The starting design is an antibody Fv set against the regulatory protein MerR from Ktedonobacter. Residues are numbered sequentially along each chain, not by an antibody convention.

Target sequence: MSMQEDEDFLTSEEARKRLNVSSRTLERYVRDGLLKKYRRRVGREVYYKQSEVEDLLRIHPVEDIEDR

Starting design: VH: QVQLQESGPGLVKPSETLSLTCTVSGGSVNVIFVRWGWIRQPPGKGLEWIGSINALRRTLYNPSLKSRVTISVDTSKNQFSLKMNSMTAADTAVYYCARKVYLPPEDDPEDPNLVILYWGQGTLVTVSS VL: QSALTQPPSVSGAPGQRVAISCTGSSANIGAGEDVHWYQQLPRTAPKLLIYGNSNRASGVPDRFSGSQSGTSASLVITGLQPEDEADYFCQSWDDSLNAWVFGTGTKVTVL

Predicted structure:
Amino acid sequence: MSMQEDEDFLTSEEARKRLNVSSRTLERYVRDGLLKKYRRRVGREVYYKQSEVEDLLRIHPVEDIEDR
Amino acid sequence: QVQLQESGPGLVKPSETLSLTCTVSGGSVNVIFVRWGWIRQPPGKGLEWIGSINALRRTLYNPSLKSRVTISVDTSKNQFSLKMNSMTAADTAVYYCARKVYLPPEDDPEDPNLVILYWGQGTLVTVSS
Amino acid sequence: QSALTQPPSVSGAPGQRVAISCTGSSANIGAGEDVHWYQQLPRTAPKLLIYGNSNRASGVPDRFSGSQSGTSASLVITGLQPEDEADYFCQSWDDSLNAWVFGTGTKVTVL
Repeated sequence: MSMQEDEDFLTSEEARKRLNVSSRTLERYVRDGLLKKYRRRVGREVYYKQSEVEDLLRIHPVEDIEDR
Repeated sequence: QVQLQESGPGLVKPSETLSLTCTVSGGSVNVIFVRWGWIRQPPGKGLEWIGSINALRRTLYNPSLKSRVTISVDTSKNQFSLKMNSMTAADTAVYYCARKVYLPPEDDPEDPNLVILYWGQGTLVTVSS
Repeated sequence: QSALTQPPSVSGAPGQRVAISCTGSSANIGAGEDVHWYQQLPRTAPKLLIYGNSNRASGVPDRFSGSQSGTSASLVITGLQPEDEADYFCQSWDDSLNAWVFGTGTKVTVL
């Protein structure tokens, strides 16, 4: 079996499911610089680095509820 | 409660560089799901987005201003800043700093919107010889 | 030219309905980008009014409503009140400019 080049990477579906967001929001996160898209040298499939996705899941300061 | 306060000169000479700072209080500037932005409004006119930066230092600039704009974050001072080179009379405006947040609709938490929820008071910058 | 165009002014008497259009293109609203609305009372900073086309921000009365269709969006104020006299700006993302854009702005006058 050849080496698995994307062991630390997620597909778009896996990233979306992991983050619990829509495809639209996943694209917005890329646009806003929270995530980067990765591709193999050959192919069109987009991947996301698992470490970058997990960084977004870490506990963050809670915004003031009154502002919502 | 998060508050934003602009500081910097009110008067800038033509061709010089504008330098503004926004001090964040009641919260940290180092928040991943927030973008820190700058907007301007010429007197009696509309709003123009200048650009923004997040805690990962990823910037996004208005393409019409990009060649002369730099936005940066100083986590040690809990501030973010705007530098704009080569100022002209057309750059006279009220400059606002802003905090953009992902705000989910009540019925759709998976599709939040990035919006400007907090604005500074604004500071007038006049470009005059 | 401006990517999002609004009428410069609209007016109504107290209690009337006014509508503010935000006309975009296939590069922004027509591409499925959401529209946000900001209210700017005289000599103050703007504040968020409507987001995601139709969601009211906290504390915004239900007489304010937003909608989107095709390449355009609309903000409607029913039961117009004197305190609604302000400037209103739409905002959206524009794919071709790769930038956030504000509409040209509309001054609402209460007669």

All structures here are predictions, and every effect on binding is judged from their computed interface scores rather than measured.

Heavy-chain CDR-H3 lies along the target's helix running from R24 to D32. Heavy-chain D111 and light-chain D34 form salt bridges with target R24 and R28, while light-chain E33 and W93 meet target R31. Heavy-chain F33 rests against target Y29, L34 and L56, and heavy-chain Y102 shares part of this patch while hydrogen bonding to target D32. Each trial starts from the working design, the best one so far.

Trial 1 combines heavy-chain I32→L and N113→I with light-chain W93→Y, and it ranks worse. Beforehand, heavy-chain I32 lies against target H60, heavy-chain N113 grazes target R28, and light-chain W93 contacts target R31. The mutant cannot be placed reliably on the target, so there are no new contacts to read and no single mutation to blame.

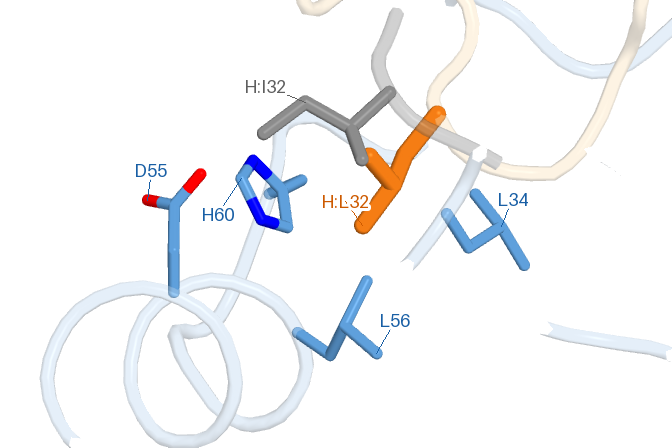
Heavy-chain I32→L near target L34, D55, L56 and H60, with the old side chain gray, the new one orange and target residues blue. In every panel, a dashed line is a polar contact in that particular model; the text follows the consensus of the predictions, so the two can differ.

Trial 2 makes heavy-chain L117→F in CDR-H3, and predicted binding is essentially unchanged. The leucine has no consistent partner, and the larger ring only brushes target E66. A backbone hydrogen bond between heavy-chain E110 and target S22 also disappears. Extra bulk seems to offer little here, and the leucine stays.

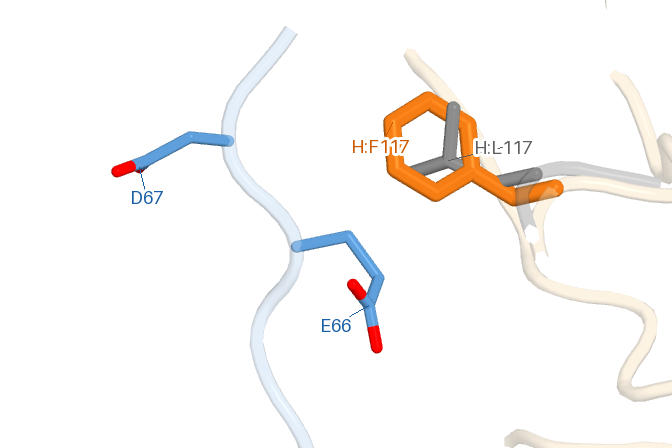
Heavy-chain L117→F near target E66 and D67.

With heavy-chain F33→M in trial 3, predicted affinity increases. The CDR-H1 methionine touches the same target residues as the phenylalanine: Y29, L34 and L56. In CDR-H2, heavy-chain R58 gains contact with target K36, while heavy-chain N54 loses its hydrogen bond to the backbone of target D32. These shifts do not clearly explain the gain, but a flexible hydrophobic chain may fit the patch better than a rigid ring. The mutation enters the working design.

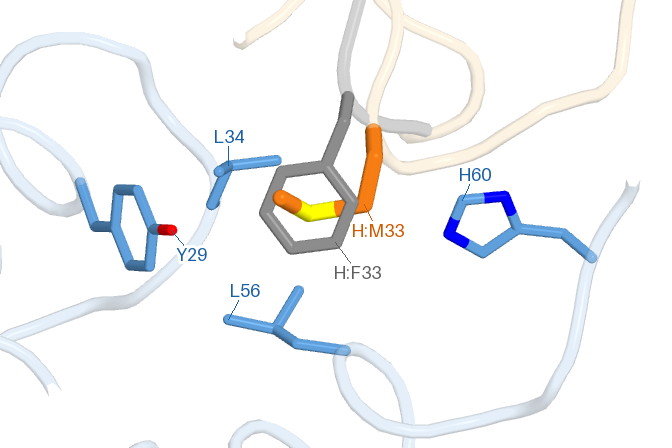
Heavy-chain F33→M beside target Y29, L34, L56 and H60.

Trial 4, heavy-chain L114→I, brings a predicted loss. This CDR-H3 leucine skims target D32, and isoleucine skims both R31 and D32, but heavy-chain M33 loses touch with target L56. Branching closer to the backbone may shift the loop and disturb packing elsewhere. The mutation is dropped.

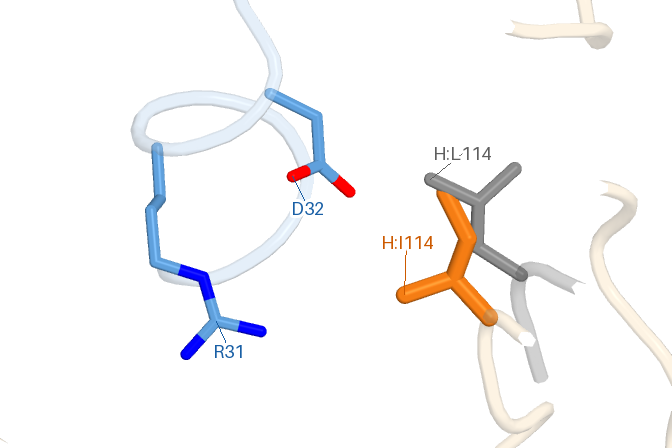
Heavy-chain L114→I near target R31 and D32.

In trial 5, heavy-chain V101→I, L103→H and D111→G together are inferior by the score. Heavy-chain positions 101 and 103 give up their contact with target E63 and faint contact with target I65, respectively. Glycine at heavy-chain 111 trades the aspartate's hydrogen bonds to target S22 and T25 for a backbone bond to R28. Heavy-chain N113 gains contacts with target R28 and R31, but heavy-chain E110 slips from target V21 and S22, and heavy-chain M33 from target L56. Removing the carboxylate plausibly loosens the loop, though it is not tested alone. None of these mutations is kept.

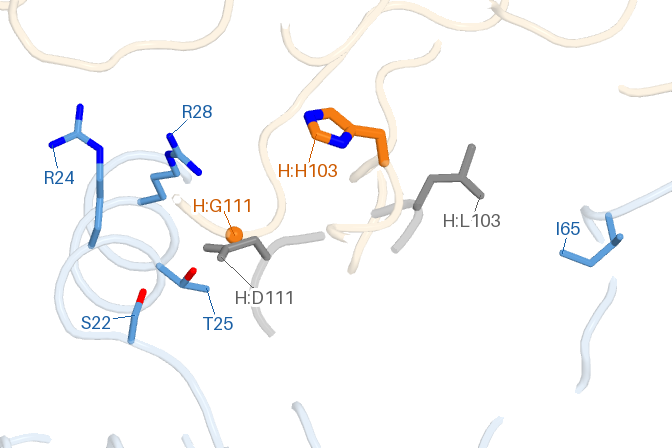
Heavy-chain D111→G and L103→H, with target S22, R24, T25, R28 and I65.

Trial 6 joins heavy-chain R58→H to light-chain G32→W and W93→Y, and predicted binding is improved. The histidine still lies against target G33. It gives up the arginine's hydrogen bond there and its contact with target K36, but also removes a positive charge from beside that lysine.

In CDR-L1, glycine offers only a backbone hydrogen bond to target R24, whereas tryptophan lays a broad ring against target R24 and E27 and bonds through its backbone to R28. Light-chain Y93 maintains the contact with target R31. Heavy-chain N54 regains its bond to target D32, although light-chain D34 loses its salt bridge to target R28. Less repulsion and more buried surface are both reasonable explanations, and all three mutations are carried forward.

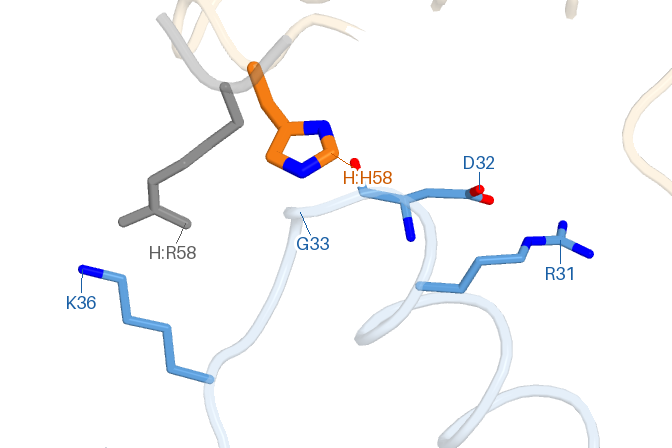
Heavy-chain R58→H near target R31, D32, G33 and K36.

Trial 7 reverses one of them, light-chain Y93→W, and ranks about the same. Either CDR-L3 ring rests against target R31, while light-chain W32 shifts from target R24 toward R28 and R31. The preceding gain therefore probably comes from heavy-chain H58, light-chain W32 or both. The working design retains tyrosine.

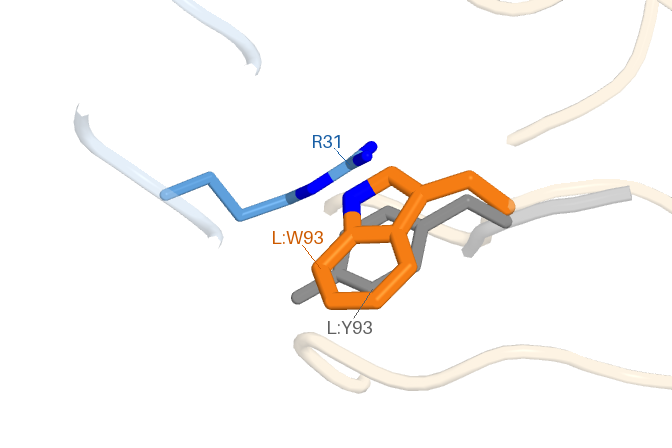
Light-chain Y93→W beside target R31.

Heavy-chain H58→N, E110→Q and P112→R make up trial 8, which leaves predicted affinity about level. The asparagine contacts target G33 as histidine does. The glutamine preserves the glutamate's contacts and adds hydrogen bonds to target N20 and S22, and the arginine extends the proline's reach from target T25 to V21. However, heavy-chain D111 loses its hydrogen bond to target T25, and light-chain W32 loses contacts with target R24 and R28. Gains and losses may cancel, and the set is not adopted.

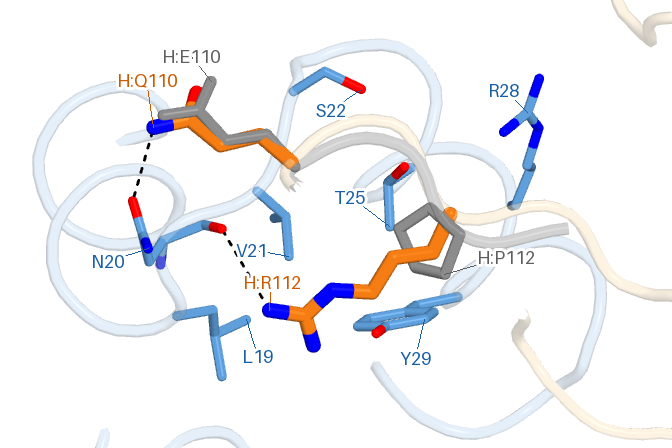
Heavy-chain E110→Q and P112→R, with target L19, N20, V21, S22, T25, R28 and Y29.

Trial 9 makes heavy-chain M33→T, and predicted affinity decreases. Methionine spans target Y29, L34 and L56, whereas threonine misses Y29 and only grazes the leucines. A short, polar side chain apparently leaves underfilled a patch that both methionine and phenylalanine can cover. Methionine remains.

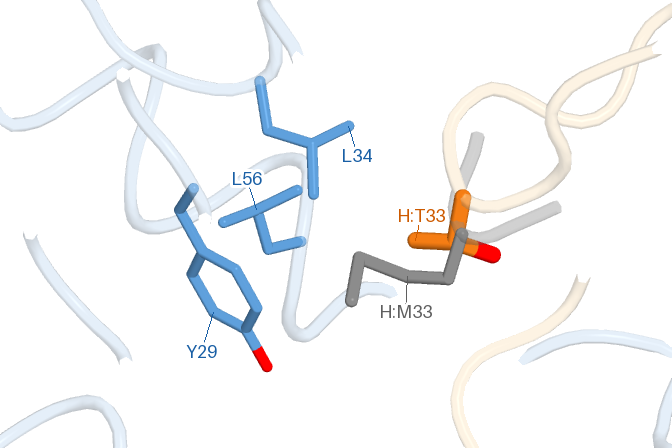
Heavy-chain M33→T beside target Y29, L34 and L56.

For trial 10, heavy-chain S28→E and D111→L with light-chain Y93→N, the result is a large predicted loss. In the working design, heavy-chain S28 makes a backbone hydrogen bond to target D64, heavy-chain D111 engages target S22, R24, T25 and R28, and light-chain Y93 covers target R31. No dependable arrangement emerges for the mutant. Leucine cannot supply the aspartate's charge or side-chain hydrogen bonds, but the lost ring and an added acid near target D64 could also contribute. The set is discarded.

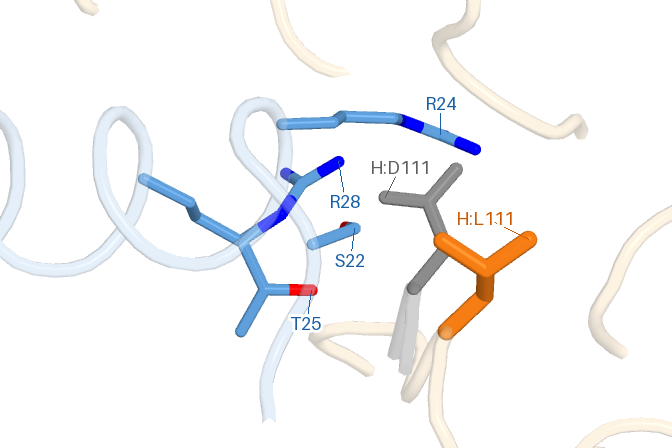
Heavy-chain D111→L near target S22, R24, T25 and R28.

Trial 11 introduces heavy-chain I32→M, L103→F and D111→E, and predicted binding is reduced. The methionine adds target L34 and L56 to the isoleucine's contact with D55. The phenylalanine meets target E66 and R68, where leucine only brushes D67. The glutamate preserves the aspartate's hydrogen bonds and salt bridges, yet light-chain D34 loses its bridge to target R24. Perhaps the longer acid disturbs that charged cluster, though the contacts do not settle the cause. The working design stands.

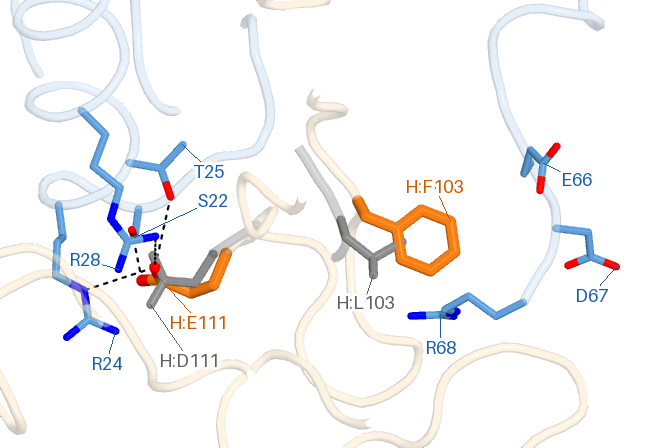
Heavy-chain D111→E and L103→F, with target S22, R24, T25, R28, E66, D67 and R68.

Trial 12 pairs heavy-chain I32→L with two reversions, heavy-chain M33→F and light-chain W32→G, and ranks worse. The leucine contacts target L34, L56 and H60 in place of D55, and the phenylalanine has the same partners as methionine. Glycine forfeits the ring's packing against target R24 and E27, although light-chain D34 recovers its salt bridge to target R28. The result agrees with the earlier preference for methionine and suggests that the tryptophan helps, without separating their effects. Nothing is carried forward.

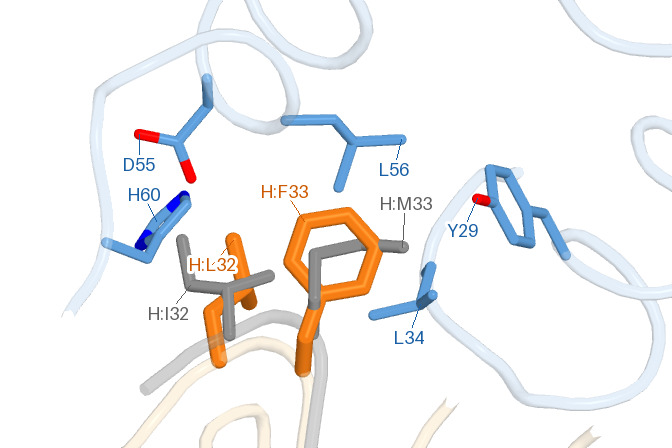
Heavy-chain M33→F and I32→L, with target Y29, L34, D55, L56 and H60.

Predicted affinity in trial 13, with heavy-chain L56→N and D111→K and light-chain W32→Y, decreases sharply. Lysine loses the aspartate's salt bridges and hydrogen bonds, retaining only a faint touch on target T25. The tyrosine merely skims target R24 and R28, and the asparagine, like the leucine before it, is marginal near target G33. Light-chain D34 also loses its bridge to target R24. A positive charge facing the target's arginines is the likeliest cause, though it is not isolated. These mutations are set aside.

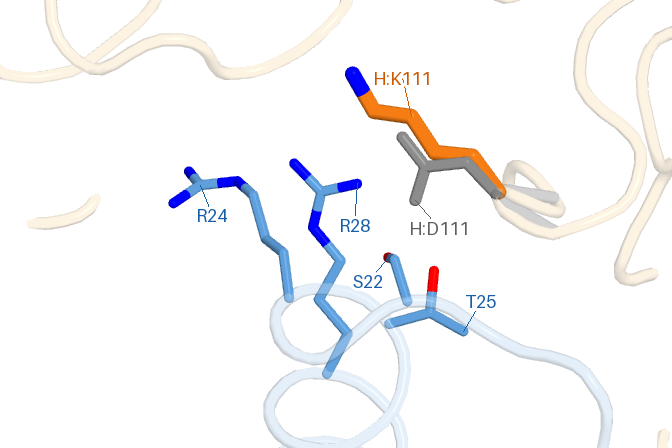
Heavy-chain D111→K near target S22, R24, T25 and R28.

Trial 14 changes only heavy-chain Y102→H and is far inferior by the score. This CDR-H3 tyrosine lies against target Y29 and L34 and hydrogen bonds to target D32; histidine keeps just the Y29 contact. The smaller ring seems unable to cover the hydrophobic patch and reach the aspartate. Tyrosine stays.

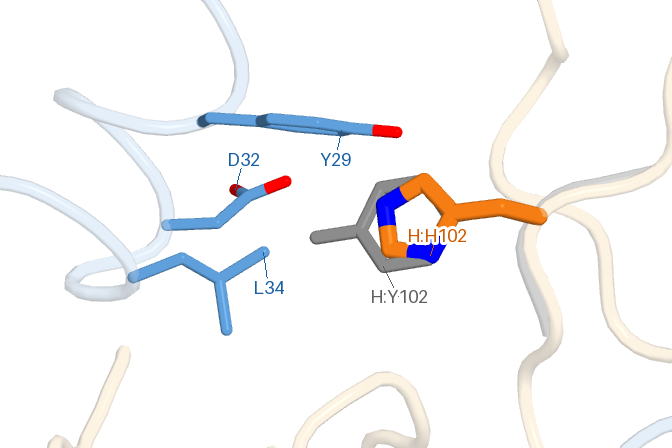
Heavy-chain Y102→H beside target Y29, D32 and L34.

Trial 15 combines heavy-chain E110→A and N113→V with light-chain Y93→W, for a predicted gain. Alanine loses the glutamate's contacts with target N20 and T25 but still touches V21 and pairs backbone to backbone with S22, suggesting that the acid is dispensable. Valine settles against target R28, which asparagine only grazes, and tryptophan maintains the contact with target R31. Heavy-chain I32, Y102 and D111 gain packing against target L56, D32 and S22, respectively. Since the tryptophan swap alone is neutral, the CDR-H3 mutations probably drive the gain, singly or together. All three are kept.

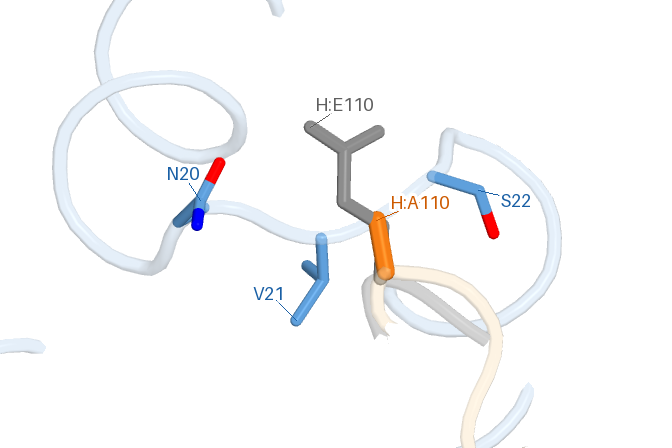
Heavy-chain E110→A near target N20, V21 and S22.

This is the best design overall, ranking far better than the start, with a confidently predicted interface. It carries heavy-chain F33→M, R58→H, E110→A and N113→V and light-chain G32→W; light-chain position 93 is tryptophan again.

Final design: VH: QVQLQESGPGLVKPSETLSLTCTVSGGSVNVIMVRWGWIRQPPGKGLEWIGSINALRHTLYNPSLKSRVTISVDTSKNQFSLKMNSMTAADTAVYYCARKVYLPPEDDPADPVLVILYWGQGTLVTVSS VL: QSALTQPPSVSGAPGQRVAISCTGSSANIGAWEDVHWYQQLPRTAPKLLIYGNSNRASGVPDRFSGSQSGTSASLVITGLQPEDEADYFCQSWDDSLNAWVFGTGTKVTVL

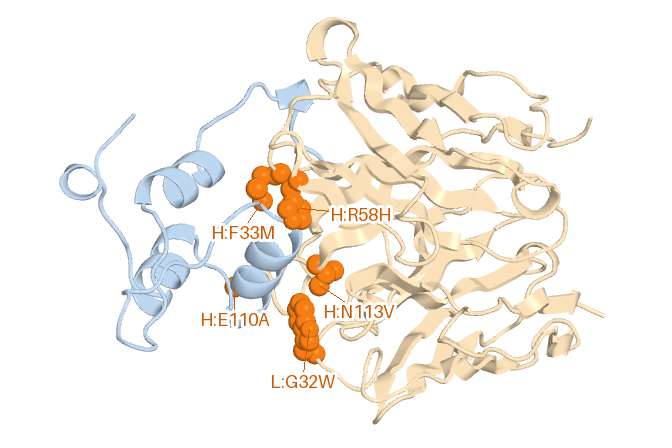
The whole final complex, with the target pale blue, the binder pale orange and side chains that differ from the start as orange spheres.

Against this target, the predictions favor acids and aromatic rings facing its arginines R24, R28 and R31. Heavy-chain D111 and light-chain E33 and D34 supply the charge, while light-chain W32 and either tryptophan or tyrosine at light-chain 93 supply the rings. The target's patch of Y29, L34 and L56 is best covered by a long, flexible hydrophobe, heavy-chain M33, together with heavy-chain Y102, which also bonds to target D32. With less certainty, because they arrive in combinations, the predictions favor a neutral residue at heavy-chain 58 and small hydrophobic residues at heavy-chain 110 and 113.

They argue against threonine at heavy-chain 33, histidine at heavy-chain 102 and isoleucine at heavy-chain 114. Every combination that replaces heavy-chain D111 also ranks worse, most severely those with leucine or lysine, so the modelled preference is to keep a short acid beside target R24 and R28.